The starting design was an antibody Fv directed at an archaeal JAB domain-containing protein, and it sat against a largely helical surface and an adjoining loop. All structures and binding effects described here were computed from modelled interfaces, not measured.

Target: MRLNEFIDSVNAAANKFFLRVEILAKTENAVKIRINLSGNIFLQFYYNQESNTSNYVLVGWNRRLYGRDSVGGRWHRHPADNPDEHDTSKDGKREVSPDEFLEEALHVLKAQWK

Starting design: VH: EVQLVESGGGLVQPGGSLRLSCVASGFTSDFSQTNWVRQAPGKGLEWLSYITLFDFVKYYADSVKGRFTISRDNAKNSMYLQMNSLRAEDTAVYYCVRRSRHPISPKSLKMDSSWGQGTLVTVSS VL: DIVMTQSPLSLPVTPGEPASISCRSSQSLLYSGFNYLDWYLQKPGQSPQLLIYLASNRYSGVPDRFSGSGSGTDFTLKISRVEAEDVGVYYCMQGSSSHTFGQGTRLEIK

Here is the predicted structure of the unmutated complex.
Amino acid sequence: MRLNEFIDSVNAAANKFFLRVEILAKTENAVKIRINLSGNIFLQFYYNQESNTSNYVLVGWNRRLYGRDSVGGRWHRHPADNPDEHDTSKDGKREVSPDEFLEEALHVLKAQWK
Amino acid sequence: EVQLVESGGGLVQPGGSLRLSCVASGFTSDFSQTNWVRQAPGKGLEWLSYITLFDFVKYYADSVKGRFTISRDNAKNSMYLQMNSLRAEDTAVYYCVRRSRHPISPKSLKMDSSWGQGTLVTVSS
Amino acid sequence: DIVMTQSPLSLPVTPGEPASISCRSSQSLLYSGFNYLDWYLQKPGQSPQLLIYLASNRYSGVPDRFSGSGSGTDFTLKISRVEAEDVGVYYCMQGSSSHTFGQGTRLEIK
Repeated sequence: MRLNEFIDSVNAAANKFFLRVEILAKTENAVKIRINLSGNIFLQFYYNQESNTSNYVLVGWNRRLYGRDSVGGRWHRHPADNPDEHDTSKDGKREVSPDEFLEEALHVLKAQWK
Repeated sequence: EVQLVESGGGLVQPGGSLRLSCVASGFTSDFSQTNWVRQAPGKGLEWLSYITLFDFVKYYADSVKGRFTISRDNAKNSMYLQMNSLRAEDTAVYYCVRRSRHPISPKSLKMDSSWGQGTLVTVSS
Repeated sequence: DIVMTQSPLSLPVTPGEPASISCRSSQSLLYSGFNYLDWYLQKPGQSPQLLIYLASNRYSGVPDRFSGSGSGTDFTLKISRVEAEDVGVYYCMQGSSSHTFGQGTRLEIK
């Protein structure tokens, strides 16, 4: 995926929910994007198009609450009930889009909030 | 087409409380933005508050922060504004507003916007 | 806080003539390729209605004589030929993270 296509996909996902993206850093090949949900909770998307490296995280109270990572195209999940775990099951290894990650993260928050 | 009906307005003393309700007919979703907007007699519009994103993201204008609380119950297609510590300057018509955004492409979206007819709140001693 | 300033505040127009309303924000409304600026019309005795969203997109059912333009801090609503039904108060609104209206522009037929 090209870097600009990635940025556009995060933007589209955020706009669906009336959220604004903040680009924290951008280079020729990489970008870090943040979506603030509340004073203590945010989403963050990192993508490097050259290395095909992705890091998607839900952070709350300075802790990772949920995540999905890719290094060299190999995915794993940091599940909500044990965020320090590397979930490499079939579902944990599944590639996810920014829109899919956003929806997963919001459901994690909804489940914990209730 | 979503239709919105506000209720709960009326006359109240300064320092008092009111709870406004808004009922939506038609489909609503957790992803829509629920809003309250007011207009004092003869004055402009003021966006007071919104709630979106499974109710995790809330905003309040400085004029009402700490006194007003927005909430909603999507199972009942209902939206609420709890107003406490009311002041004479809170006298206004209050509108509920529902907004939705539908991405067509990464750089294009369609927006839906529905407004209720408003409910009058009068704060007077 | 983002301050929204409209000009003019009162706009008498002869039917059939063009009208133009300016809206200026104290901070840029351009974020990641979108300008978070909407235009509303409140006709006499009615609730406000959306005309233009994200600076330049006409809302469903809005006549094509209405157009929005601008980027960053300066925005314009244009009506190519004013009709009697266009009477009312026009508001710009910034919707980046907070939501703030301009003061309003009263359009009247003279």

Numbering is sequential along each chain. Heavy CDR-H2 lay on a hydrophobic patch formed by target F17, L19, L37, L106, L109 and W113. Heavy CDR-H3 ran along target D8, N15, K16 and F18, while light CDR-L1 met target N11, N15 and R20. Salt bridges joined heavy D30 to target K110 and heavy K107 to target D8. Each design was compared with the parent sequence, the best obtained up to that point.

The first design, heavy R101Y, replaced an arginine lying against target N15 and F18. It ranked worse. Tyrosine touched the same residues, so the contacts offered little explanation, although a rigid ring may suit this partly polar site less than a flexible, charged chain.

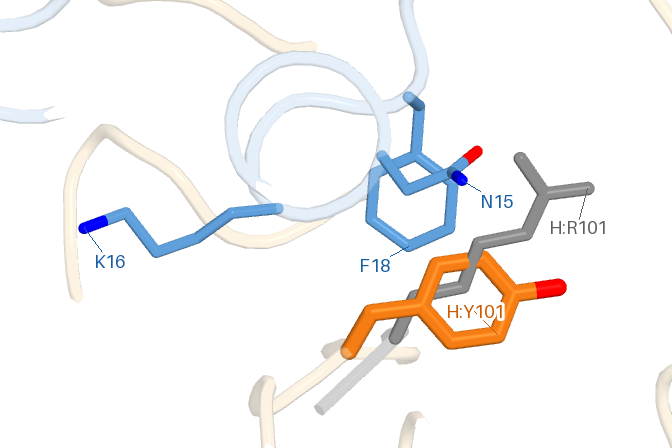
Heavy R101Y beside target N15, K16 and F18, with the old side chain gray, the new one orange and target residues blue. Throughout, dashed lines are the polar contacts of just the one model drawn; the discussion ignores those that don't recur across predictions.

Heavy P106R altered a proline resting on target D8. Predicted binding was essentially unchanged, and the proline was kept. Arginine added contact with target E5 and a hydrogen bond to target S9, gains perhaps offset by the loss of proline's rigidity.

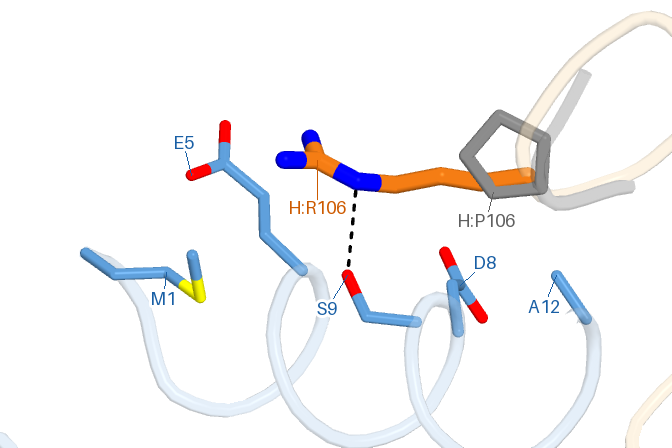
Heavy P106R near target E5, D8 and S9.

Heavy P103I replaced a proline that touched target K16. This design was a better predicted binder and became the parent sequence. Isoleucine reached target A12 and D99 as well as K16, probably covering the helix surface more fully. Nearby, heavy R101 gained a hydrogen bond to the backbone of target N15.

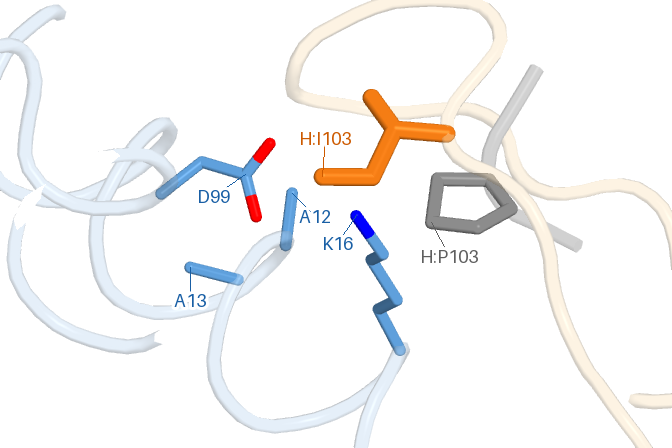
Heavy P103I among target A12, K16 and D99.

In heavy R101I/L109M, the original arginine hydrogen-bonded to target N15 and lay against target K16 and F18, while the leucine touched target N15 and K16. The pair was predicted to impair binding severely. Isoleucine kept the packing but not the hydrogen bonds, and methionine traded target K16 for A12. The lost bonds were a plausible cause, though the replacements were not separated.

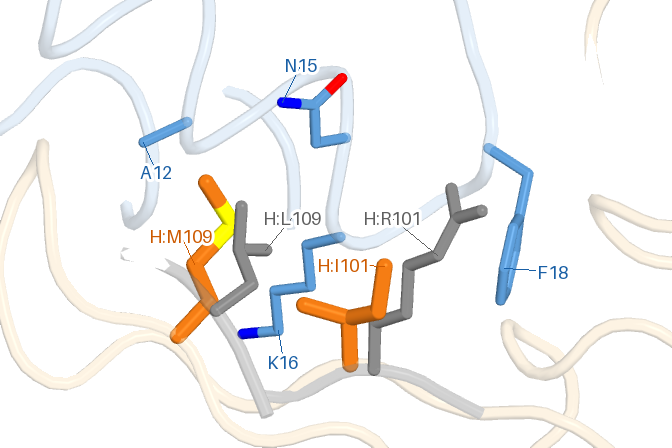
Heavy R101I/L109M with target A12, N15, K16 and F18.

Heavy S100T changed a serine that only grazed target F18. The design ranked level with the parent sequence and was not retained. Threonine was equally peripheral, apparently leaving its extra methyl group little to touch.

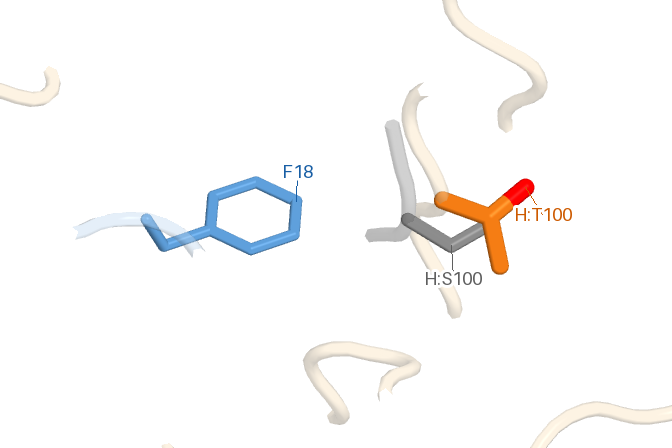
Heavy S100T beside target F18.

Heavy L53D placed a carboxylate where leucine had nestled against target F17, L19 and L106. The result was expected to be a weaker binder. Aspartate made only marginal contact with target K110, and the salt bridge from heavy D30 to that lysine disappeared. A charge was probably costly beside this hydrophobic patch.

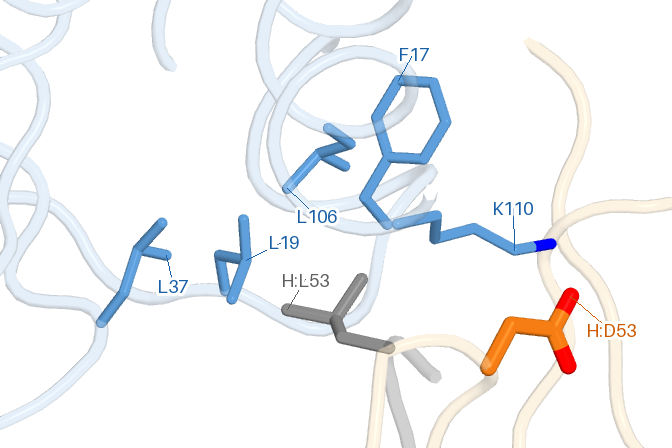
Heavy L53D with target F17, L19, L106 and K110.

Heavy T52L replaced a threonine that, in the parent sequence, just brushed target F17 and F18. It was predicted to improve binding and was carried forward. Leucine settled against target F18, suggesting that a larger nonpolar side chain made better use of the ring. Heavy F56 also gained contact with target L37, while heavy L53 lost target L19.

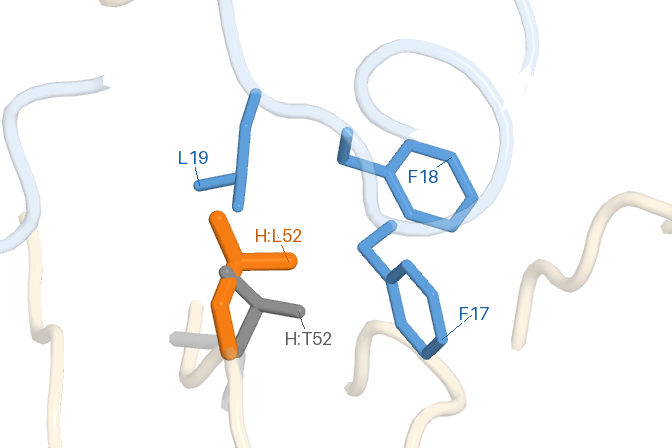
Heavy T52L next to target F17, F18 and L19.

Heavy F54E/I103M changed a phenylalanine lying on target K110 and the isoleucine touching target A12, K16 and D99. This was a much poorer predicted binder. Glutamate scarcely reached the lysine despite their opposite charges, and methionine lost target K16. Either loss of packing could have been responsible.

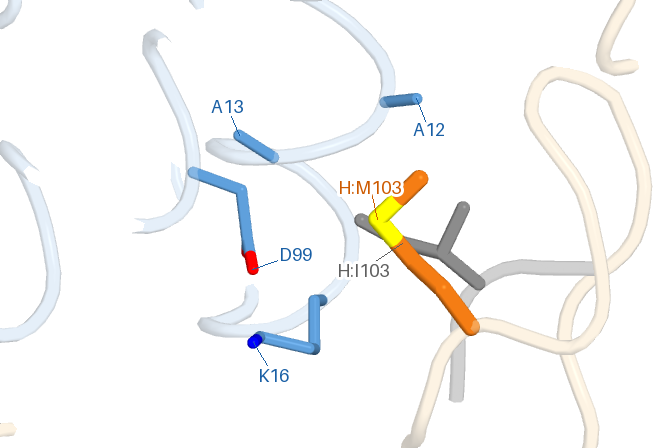
Heavy I103M with target A12, K16 and D99.

Light S97W enlarged a CDR-L3 serine at the fringe of target R20. The ranking hardly moved, and serine stayed. Tryptophan did lie against the arginine, but this added contact evidently counted for little.

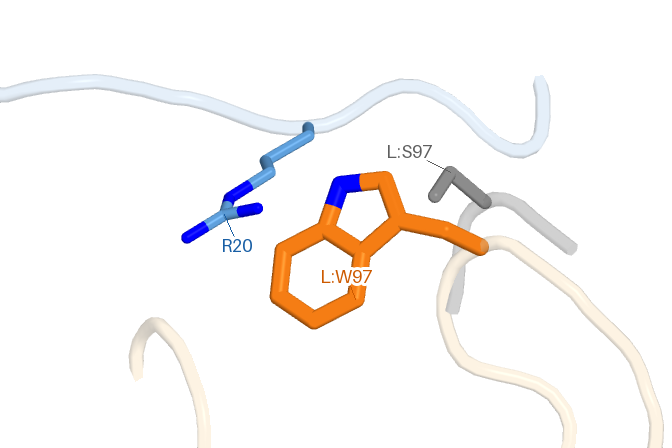
Light S97W beside target R20.

In heavy F56P/I103F, the original phenylalanine contacted target L37, S38, I41, L109 and W113, and the isoleucine contacted target A12, K16 and D99. The design ranked far worse. It could not be placed reliably on the target, so no new contacts could be assigned. Proline may have distorted CDR-H2, or the ring at heavy position 103 may have been too bulky.

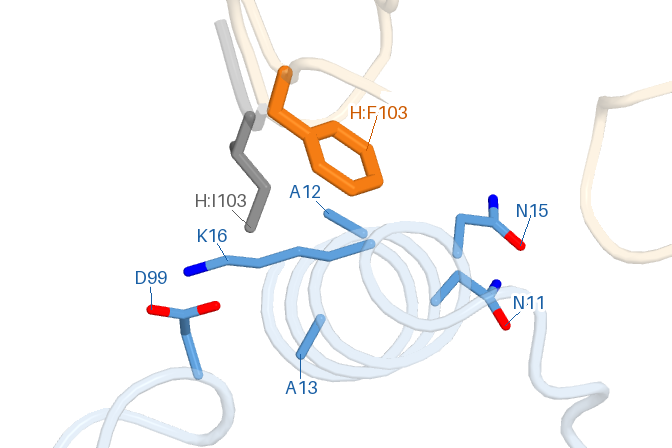
Heavy I103F near target A12, K16 and D99.

The next design combined heavy F56L, at the same hydrophobic site, with light Y36Q, where tyrosine touched and hydrogen-bonded to target N15. It was expected to be a stronger binder, and both replacements entered the parent sequence. Leucine retained target L37 and W113, and glutamine preserved the hydrogen bond. The backbone of light S32 switched its hydrogen bond from target N11 to N15, while heavy R101 kept only its bond to the backbone of target N15. Smaller side chains may have let the loops settle better, but neither replacement could be credited alone.

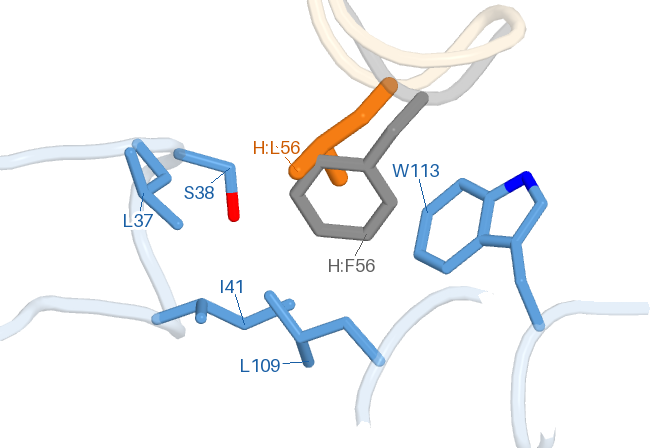
Heavy F56L with target L37, S38, I41, L109 and W113.

Heavy F54I/R101G replaced a phenylalanine now touching target L109, K110 and W113, together with the arginine that bonded to target N15 and lay on target K16 and F18. The combination was predicted to impair binding. Isoleucine kept the ring's partners, whereas glycine lost the hydrogen bond and most of the packing. Removal of the arginine was the likelier cause, in line with the earlier designs at that position.

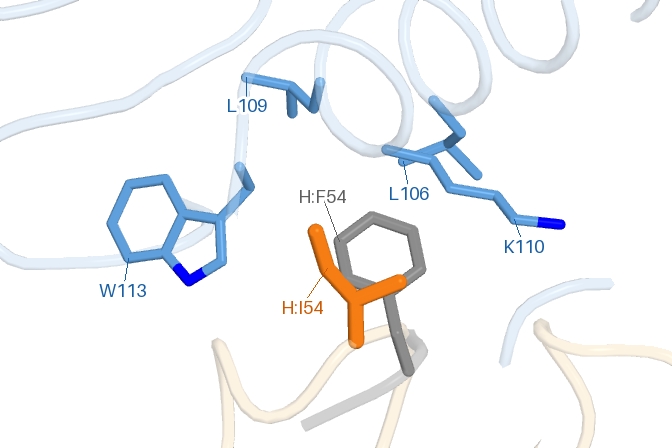
Heavy F54I against target L109, K110 and W113.

Heavy D30E lengthened the acid paired with target K110. It had no appreciable predicted effect and was not adopted. Glutamate maintained the salt bridge, suggesting that the flexible lysine could accommodate either length.

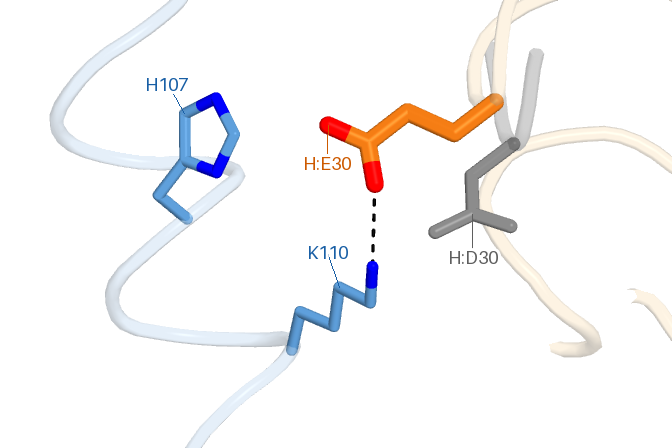
Heavy D30E near target H107 and K110.

Heavy L53A shortened the leucine that again contacted target F17, L19 and L106. The design ranked about the same, and leucine remained. Alanine hardly reached target L106, but heavy F54 gained contact there, possibly compensating. The earlier penalty for aspartate therefore seemed to reflect its charge more than the missing leucine.

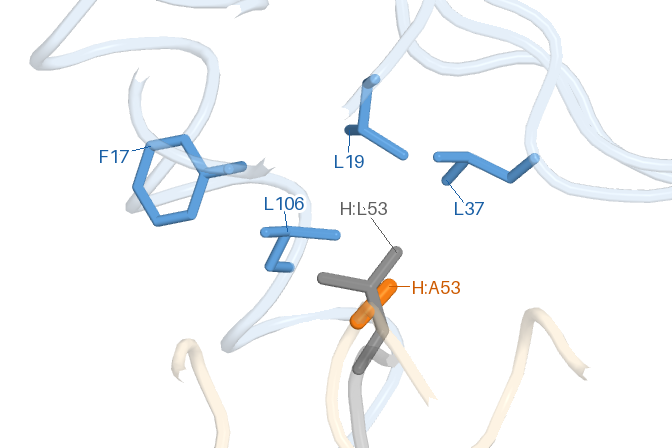
Heavy L53A facing target F17, L19 and L106.

Heavy I103V/L109Y altered the isoleucine on target A12, K16 and D99 and the leucine on target N15 and K16. It was a poorer predicted binder. Valine touched only target K16, while tyrosine added packing on target A12 and a hydrogen bond to its backbone. The bond from light S32 to target N15 was lost. Valine's shorter reach or crowding by tyrosine could have accounted for the decline.

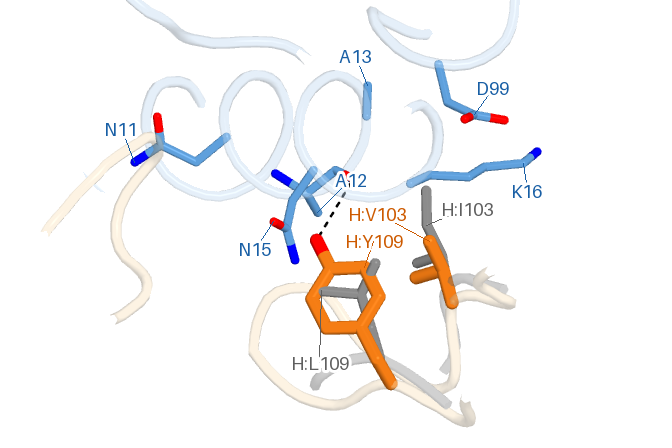
Heavy I103V/L109Y with target A12, N15, K16 and D99.

Light Y31R replaced a tyrosine resting on target R20. Predicted binding stayed much the same, and tyrosine was kept. The new arginine brought like charges close together without an evident penalty, which the contacts did not explain.

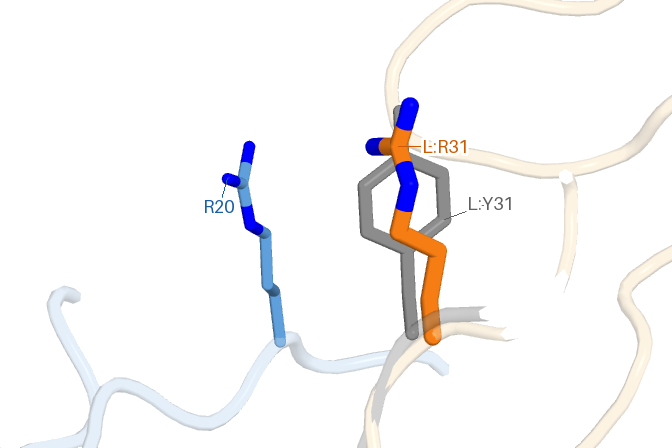
Light Y31R beside target R20.

The best design carried heavy T52L/F56L/P103I and light Y36Q. It ranked far better than the starting design, and its interface was modelled with confidence.

Final design: VH: EVQLVESGGGLVQPGGSLRLSCVASGFTSDFSQTNWVRQAPGKGLEWLSYILLFDLVKYYADSVKGRFTISRDNAKNSMYLQMNSLRAEDTAVYYCVRRSRHIISPKSLKMDSSWGQGTLVTVSS VL: DIVMTQSPLSLPVTPGEPASISCRSSQSLLYSGFNQLDWYLQKPGQSPQLLIYLASNRYSGVPDRFSGSGSGTDFTLKISRVEAEDVGVYYCMQGSSSHTFGQGTRLEIK

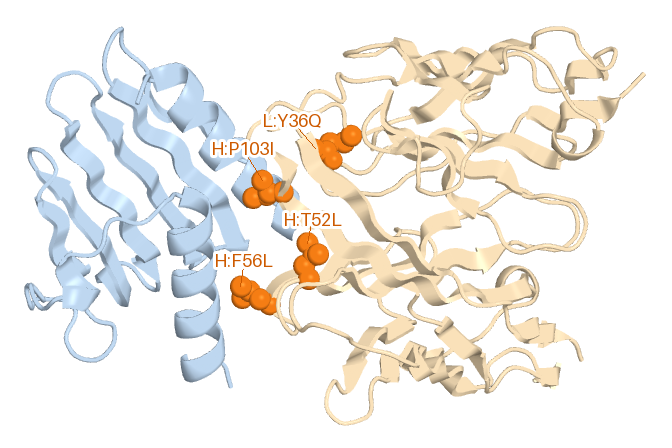
The final complex, with the target pale blue, the binder pale orange and side chains differing from the start shown as orange spheres.

Overall, the predictions favored aliphatic side chains at heavy 52, against target F18, and at heavy 103, where isoleucine spanned target A12, K16 and D99. They also favored arginine at heavy 101, bonded to the backbone of target N15. Every design that replaced this arginine or the isoleucine ranked worse, though most carried a second replacement. Leucine at heavy 56, against target L37 and W113, and glutamine at light 36, bonded to target N15, were favored as a pair. Either acid served at heavy 30 opposite target K110, and extra contacts from heavy 106 or light 97 brought no predicted gain. The predictions argued for keeping CDR-H2 nonpolar where it met the hydrophobic patch, avoiding aspartate at heavy 53 and, less certainly, glutamate at heavy 54 and proline at heavy 56.